The target was protein-disulfide reductase from Oomycota.

Target sequence: MDALLHNEPLLNKAGAVVPLAQALSQKKVIGLYFSGHYCPPCRKFTPILAQVYEEIQDDHDDVEIIFVSSDKEVEKFDEYYKEMPWLALPWAKRDLKAELCEKFGVKFIPTLVFLNDKGEIVEREGRSFIEKNAADIDAVLEHLRK

Starting binder: GSLPERVEAALDRIYEIMDEIEEDPEEYEEEKEELDEMADLLFEAYYDSDELSEAQKERIKAALVRYHELVPEKEAEVERRRQ

Here is the predicted structure of the unmutated complex.
């Protein structure tokens, strides 16, 4: 994960940037969530993902999600991030965002890719997987932790 | 209409709207709601249907790529005008 994310600190909900090793400490499942405020399917999916994430966080501490924004203005990033309970790549890291999109073949959004702690893909189609399995957190965790 | 027929109509319409906006950027705010409706339909069809041919899926993908290149730029232009 460190090499993939260039050891960049991540933004948390308290408005702080957290060193990457600290932010992802003990995380076995990491989701990269490519999304944008302008995008109607993104705005429909984000609350579904938020509900699943919060249910996971109630009893588990090994899952994290990182928002990677496609918005073109920091104000739109800030507005949209208010709707999310997870971490974010700081909006200014536009080169790293572009590199991640290329690496994972992200052509349009929303896109959710789940990785293990080695940065290997566990689920390439995370959005559809979450939508289909949102009611069964145990099945979600069993699949993502493999 | 059937899903493949609704997809063909949405593809025709979304390209027409995107062409109009590129020719006359002032049309964006007026056309945005319909543009977004077409994109939403195409996105759902791309992921949620077994009824589409691979050729239709590739055309949806191309349309959505163009949408995601165009719209955030236009939203940024609108935001700058509000300031």
């Amino acid at each position: 994960m460190d090499a993939l994310l260039h050891n960049e600190p991540l933004l948390n909900k308290a408005g702080a940037v957290v060193p990457l090793a600290q932010a992802l400490s003990q995380k076995k499942v990491i989701g990269l969530y490519f999304s944008g405020h302008y995008c109607p399917p993104c705005r429909k999916f984000t609350p579904i993902l938020a509900q699943v994430y919060e249910e996971i966080q109630d009893d588990h501490d090994d899952v994290e999600i990182i928002f990677v924004s496609s918005d073109k203005e920091v104000e739109k990033f800030d507005e949209y991030y208010k709707e999310m309970p997870w971490l974010a790549l700081p909006w200014a890291k536009r080169d790293l965002k572009a590199e991640l999109c290329e690496k994972f073949g992200v052509k349009f959004i929303p896109t959710l890719v789940f990785l293990n702690d080695k940065g290997e893909i566990v689920e390439r189609e995370g959005r559809s997987f979450i939508e289909k399995n949102a009611a069964d957190i145990d099945a979600v965790l069993e699949h993502l932790r493999k | 209409g059937s899903l493949p027929e609704r997809v063909e109509a949405a593809l025709d319409r979304i390209y027409e709207i995107m062409d109009e906006i590129e020719e006359d950027p002032e049309e964006y705010e007026e056309e945005k709601e319909e543009l977004d409706e077409m994109a939403d339909l195409l996105f759902e069809a791309y992921y949620d249907s077994d009824e589409l041919s691979e050729a239709q899926k590739e055309r949806i993908k191309a349309a959505l790529v163009r949408y995601h290149e165009l719209v955030p730029e236009k939203e940024a232009e609108v935001e700058r005008r509000r300031q």

All structures and binding effects here were model predictions, so experiments might show something different.

## Mutant 1

We assessed Tyr67Phe with Glu75Ile, and the binder was predicted to perform about like the starting design, which remained the current lead. On binder helix 3, Phe67 kept the contact with target Tyr38 and added Pro40, while position 75 still only grazed the target. Elsewhere, binder Asp36 gained a salt bridge to target Arg43 and binder Arg80 lost one to target Glu73, so gains and losses may have cancelled.

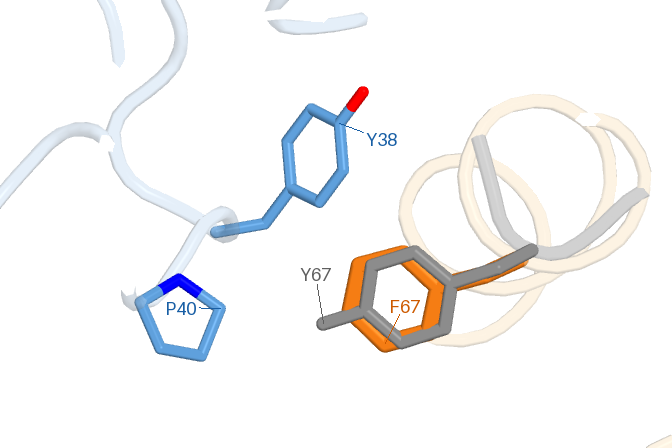
Tyr67Phe is shown with the old side chain in gray, the new one in orange, and target Tyr38 and Pro40 in blue. Here and below, any dashes link polar atoms that lie close in one sampled model; some don't hold up in repeat predictions, and the text doesn't count them.

## Mutant 2

What His68Thr and Glu79Asp did, basically, was sharply reduce predicted binding. Binder His68 had nestled among target Tyr38, Cys39, Phe108 and Ile109, hydrogen bonding to Tyr38 and the Ile109 backbone. Threonine was probably too short to do the same, but the mutant could not be placed reliably, and the peripheral Glu79Asp may have contributed.

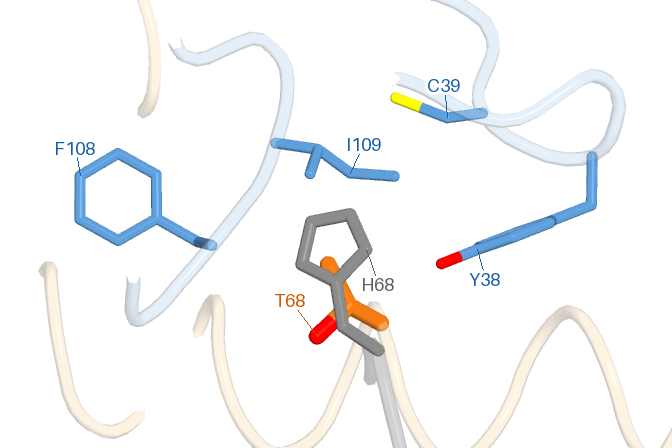
His68Thr is shown with target Tyr38, Cys39, Phe108 and Ile109.

## Mutant 3

In this model, Phe43Met with Leu64Ala appeared to leave the binder far worse at binding. Phe43, on binder helix 2, had touched target Pro41, Phe108, Pro110 and Arg127, and binder Leu64 had met Phe108 from helix 3. No dependable complex emerged, perhaps because losing both a ring and a branched chain loosened this largely hydrophobic cluster.

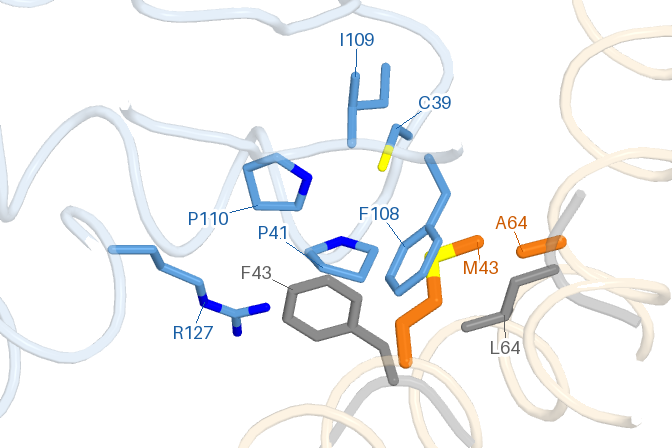
Phe43Met and Leu64Ala appear with target Pro41, Phe108, Pro110 and Arg127.

## Mutant 4

We assessed Lys61Leu with Glu73Phe; the binder was predicted to fall far short of the current lead. Its Lys61 had lain against target Lys107 and Phe108, while its Glu73 had only brushed target Lys72. Leucine may have lacked lysine's reach, though the mutant's placement was too uncertain to tell.

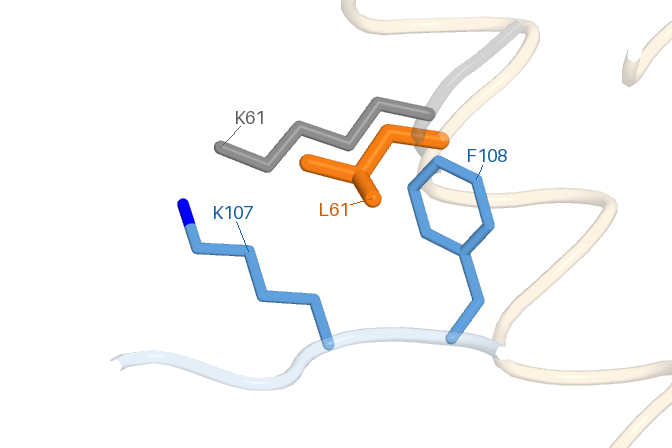
Lys61Leu is shown with target Lys107 and Phe108.

## Mutant 5

What Tyr67Val and Val71Glu did was cut modelled binding steeply. Both original binder residues had rested against target Tyr38. With no trustworthy structure for the mutant, we could only infer that a smaller side chain and a new charge made poor neighbours for that aromatic ring.

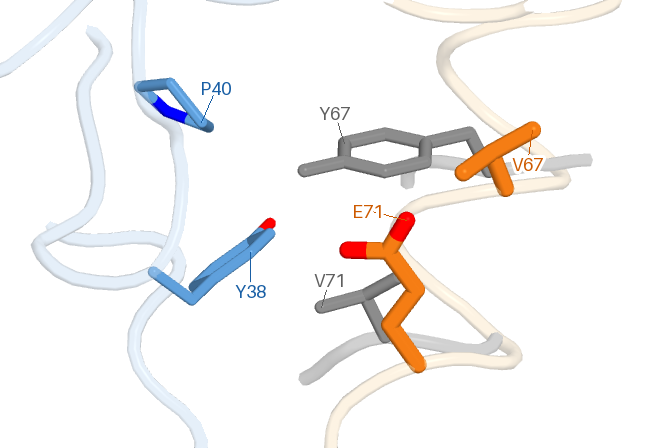
Tyr67Val and Val71Glu appear with target Tyr38 and Pro40.

## Mutant 6

In this model, Asp40Asn with Pro72Tyr appeared to make binding much weaker. Binder Asp40 had formed a salt bridge with target Lys44, and binder Pro72 had fitted against target Tyr38 and Lys72. The complex became uncertain, and either the lost charge or the bulky tyrosine could have been responsible.

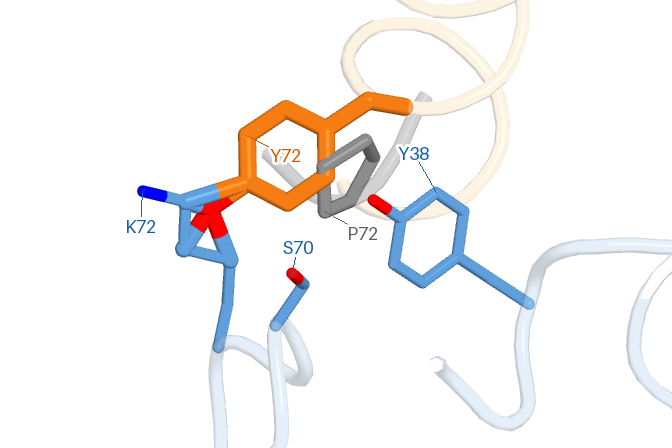
Pro72Tyr is shown with target Tyr38, Ser70 and Lys72.

## Mutant 7

We assessed Asp36Glu with Tyr67Ile, and the binder greatly underperformed the current lead in the prediction. Its Asp36 had touched target Pro40, and its Tyr67 target Tyr38. The new contacts could not be established, but isoleucine, like valine earlier, may have been a poor substitute for a flat ring.

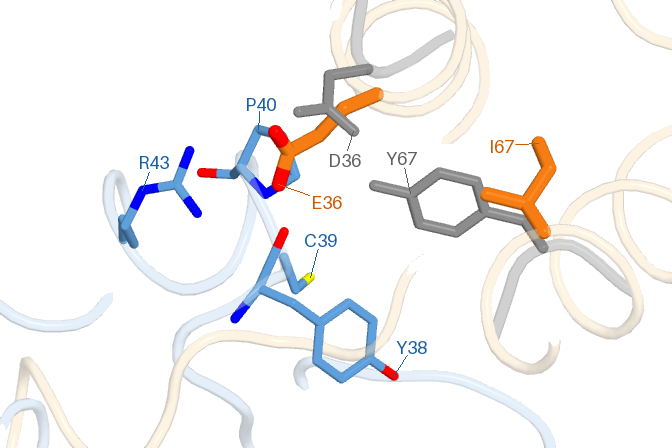
Asp36Glu and Tyr67Ile are overlaid on the earlier design's pose, with target Tyr38, Pro40 and Arg43.

## Mutant 8

The effect of Glu79Leu and Gln83Ala, basically, was to reduce predicted binding. Both positions, at the binder's C-terminal end, had only skimmed the target. Leu79 now leaned on target Glu73, while Ala83 held no lasting contact. A hydrophobic group beside a carboxylate may have been unfavorable, but the contacts did not clearly explain the loss.

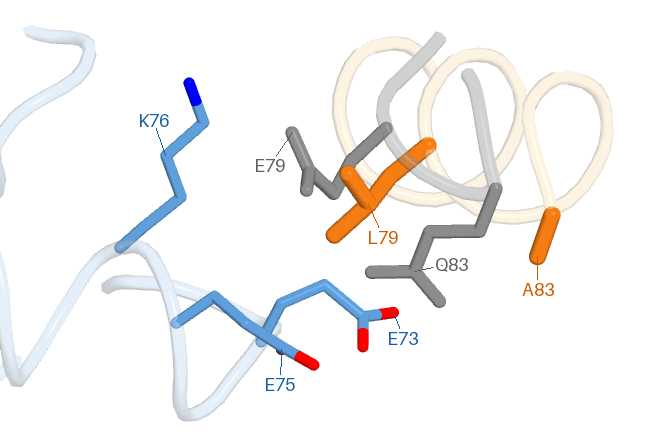
Glu79Leu and Gln83Ala appear with target Glu73, Glu75 and Lys76.

## Mutant 9

In this model, Leu64Met with Pro72Arg seemed to leave a far poorer binder, with no settled position on the target. Binder Leu64 had contacted target Phe108, and binder Pro72 target Tyr38 and Lys72. Arginine might have repelled that lysine, although tyrosine had also fared badly here, so proline's compact shape may have mattered more.

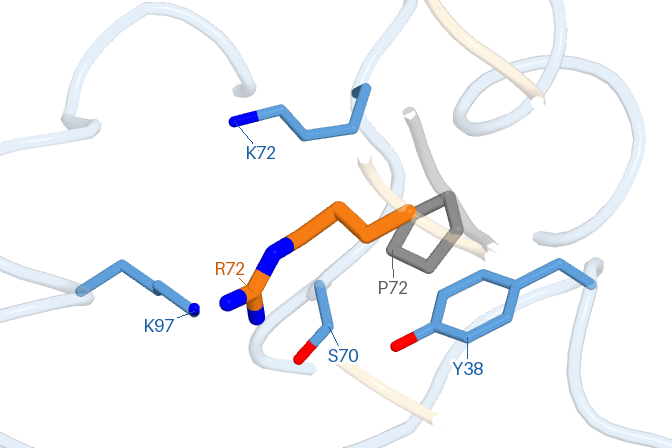
Pro72Arg is shown with target Tyr38, Ser70, Lys72 and Lys97.

## Mutant 10

We assessed Asp40Met with Val65Ile; the binder was predicted to outperform the current lead, and both mutations were carried forward. On binder helix 2, position 40 traded its salt bridge to target Lys44 for contact with target Pro40 and Pro41. Binder Ile65 met target Lys107, as valine had. Flexible, nonpolar methionine plausibly suited the proline rings, though neither mutation was tested alone.

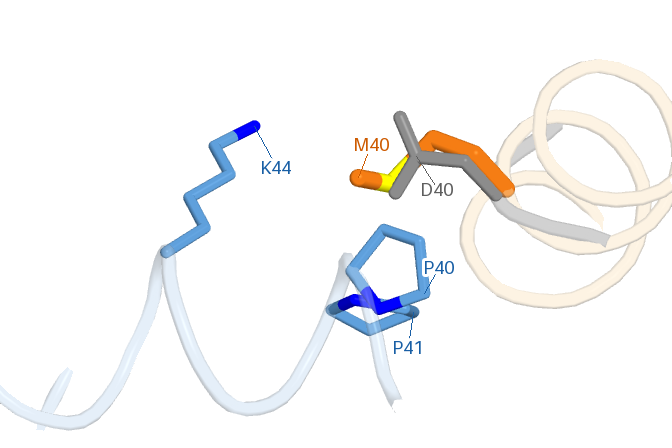
Asp40Met is shown with target Pro40, Pro41 and Lys44.

## Mutant 11

What Met40Trp and Lys61Gln did was greatly reduce computed binding relative to that new lead. Binder Trp40 touched target Pro40 and Lys44 but lost methionine's contact with Pro41. Binder Gln61 stayed against target Lys107 and Phe108. The rigid indole may have fitted the prolines poorly, though removing the charge at 61 could also have mattered.

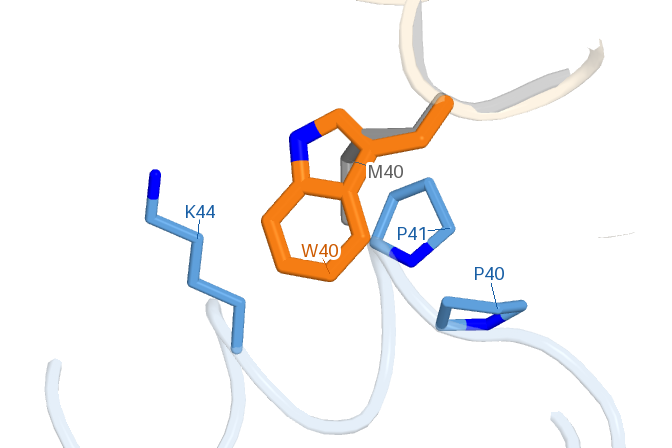
Met40Trp is shown with target Pro40, Pro41 and Lys44.

## Mutant 12

In this model, Phe43Met with Ala76Pro appeared to leave the binder much worse at binding, with no reliable fit. The binder again lost the ring that lay among target Pro41, Phe108, Pro110 and Arg127. Its Ala76 had touched target Glu73, and proline, lacking a backbone amide hydrogen, may have distorted helix 3 there.

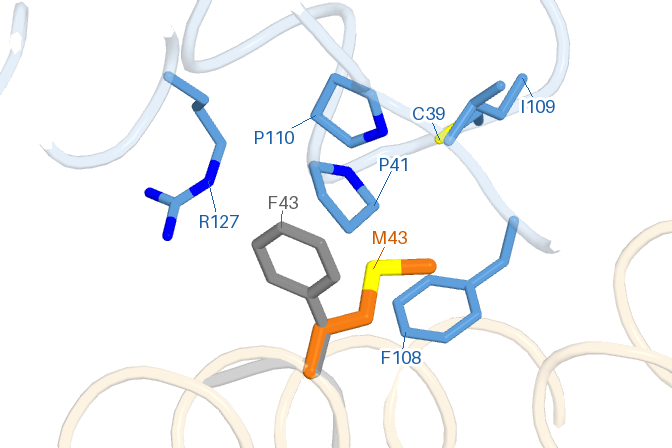
Phe43Met is overlaid on the earlier design's pose, with target Pro41, Phe108, Pro110 and Arg127.

## Mutant 13

We assessed Phe43Trp with Leu64Met, and the binder was predicted to underperform the current lead. Its Trp43 still reached target Pro41, Pro110 and Arg127, but neither new side chain kept hold of target Phe108. That suggested covering Phe108 counted for more than adding bulk.

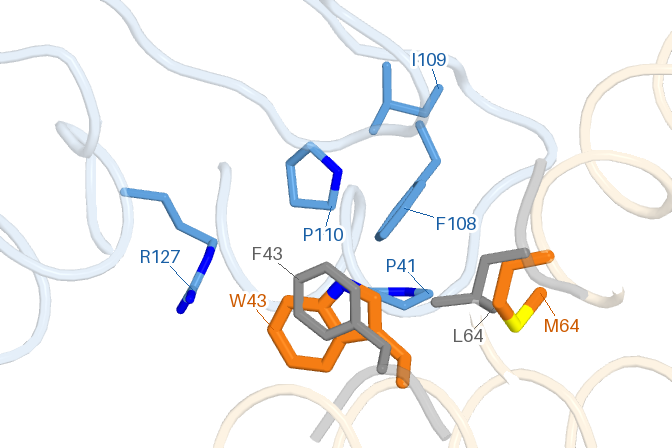
Phe43Trp and Leu64Met appear with target Pro41, Phe108, Pro110 and Arg127.

## Mutant 14

What Ile65Val and Tyr67Gln did, basically, was weaken predicted binding severely. The binder's restored Val65 still touched target Lys107, but its Gln67 made no consistent contact, and its His68 no longer pressed against target Tyr38 and Cys39. A ring at 67 may therefore have helped seat the neighbouring histidine.

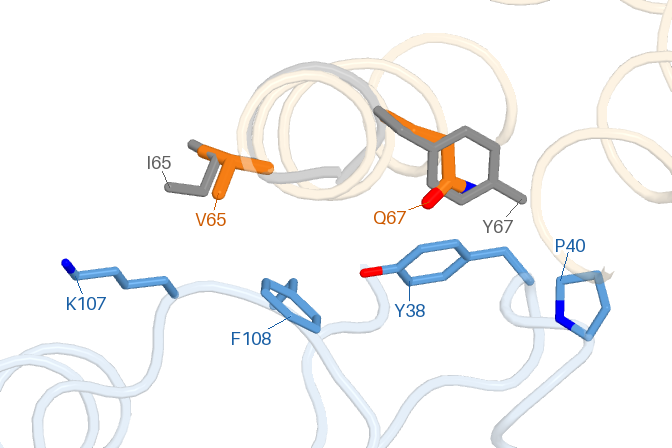
Ile65Val and Tyr67Gln appear with target Tyr38, Pro40, Lys107 and Phe108.

## Mutant 15

In this model, Glu75Ile with Glu79Asp appeared to leave the binder better at binding, and this mutant became the current lead. Binder Ile75 only brushed target Tyr38, Glu73 and Lys76. Position 79 went from grazing target Lys76 to touching target Glu73, despite their like charges. These contacts did not readily explain the gain, though a new salt bridge from binder Asp36 to target Arg43 may have helped.

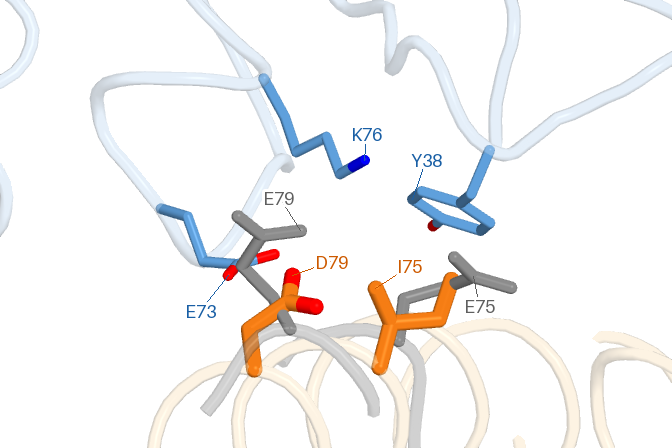
Glu75Ile and Glu79Asp appear with target Tyr38, Glu73 and Lys76.

## Mutant 16

We assessed Phe43Thr with Tyr46Ile; the binder was predicted to perform about like the current lead, so neither was kept. Binder Thr43 retained only target Pro41, giving up Phe108, Pro110 and Arg127, while binder Ile46 met Phe108 as tyrosine had. The contacts left this tolerance unexplained, but a ring at 43 was evidently dispensable in this pairing.

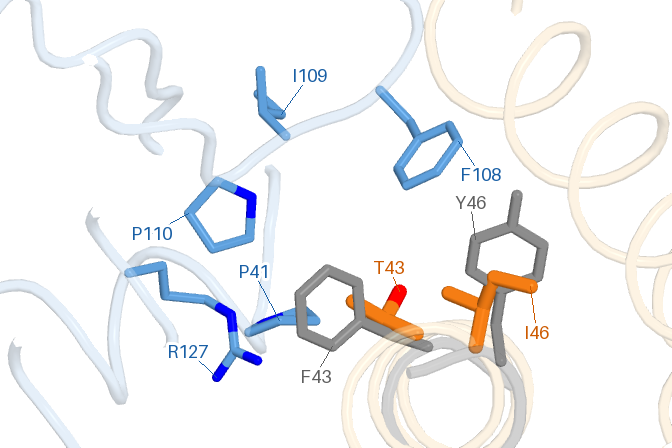
Phe43Thr and Tyr46Ile appear with target Pro41, Phe108, Pro110 and Arg127.

## Mutant 17

What Ala39Ile and Tyr67Phe did was boost predicted binding, and both joined the current lead. Binder Ala39 had scarcely reached target Pro41, whereas isoleucine lay against Pro40 and Pro41. Binder Phe67 gave up tyrosine's hydrogen bond to the target Tyr38 backbone but contacted Tyr38, Cys39 and Pro40. Binder Met40 and Val71 lost contact with target Lys44 and Tyr38, respectively. Fuller hydrophobic cover of the prolines probably outweighed those losses.

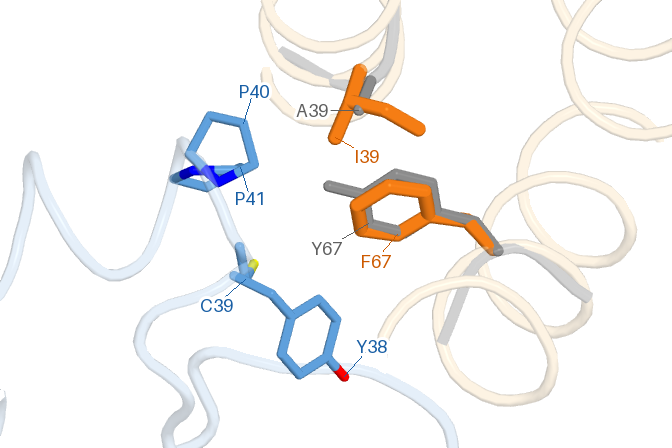
Ala39Ile and Tyr67Phe appear with target Tyr38, Cys39, Pro40 and Pro41.

## The resulting design

Mutant 17 was the best overall and was predicted to bind far better than the start. It carried Ala39Ile, Asp40Met, Val65Ile, Tyr67Phe, Glu75Ile and Glu79Asp.

Final binder: GSLPERVEAALDRIYEIMDEIEEDPEEYEEEKEELDEMIMLLFEAYYDSDELSEAQKERIKAALIRFHELVPEKIAEVDRRRQ

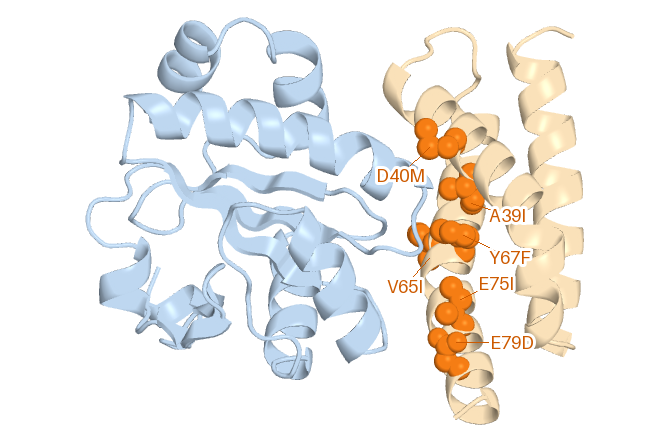
The whole final complex shows the target in pale blue and the binder in pale orange, with side chains that differ from the start as orange spheres.

So what did this target want? Because mutations came in pairs, each preference was an inference. The predictions favored hydrophobic cover of target Tyr38 through Pro41, supplied by binder isoleucine at 39, methionine at 40 and an aromatic ring at 67. They favored keeping binder His68 for its hydrogen bonds, compact Pro72, and Lys61 and Leu64 against target Phe108. Binder Phe43, Tyr46 and Tyr47 also surrounded that ring, though threonine at 43 with isoleucine at 46 was tolerated. Alongside, binder Ile65 met target Lys107, and acidic Asp36 and Glu44 paired with target Arg43 and Lys44.

The predictions disfavored binders with nonaromatic residues at 67, threonine at 68, large residues at 72, tryptophan at 40, methionine or tryptophan at 43, proline at 76, or the replacements tried at 61 and 64.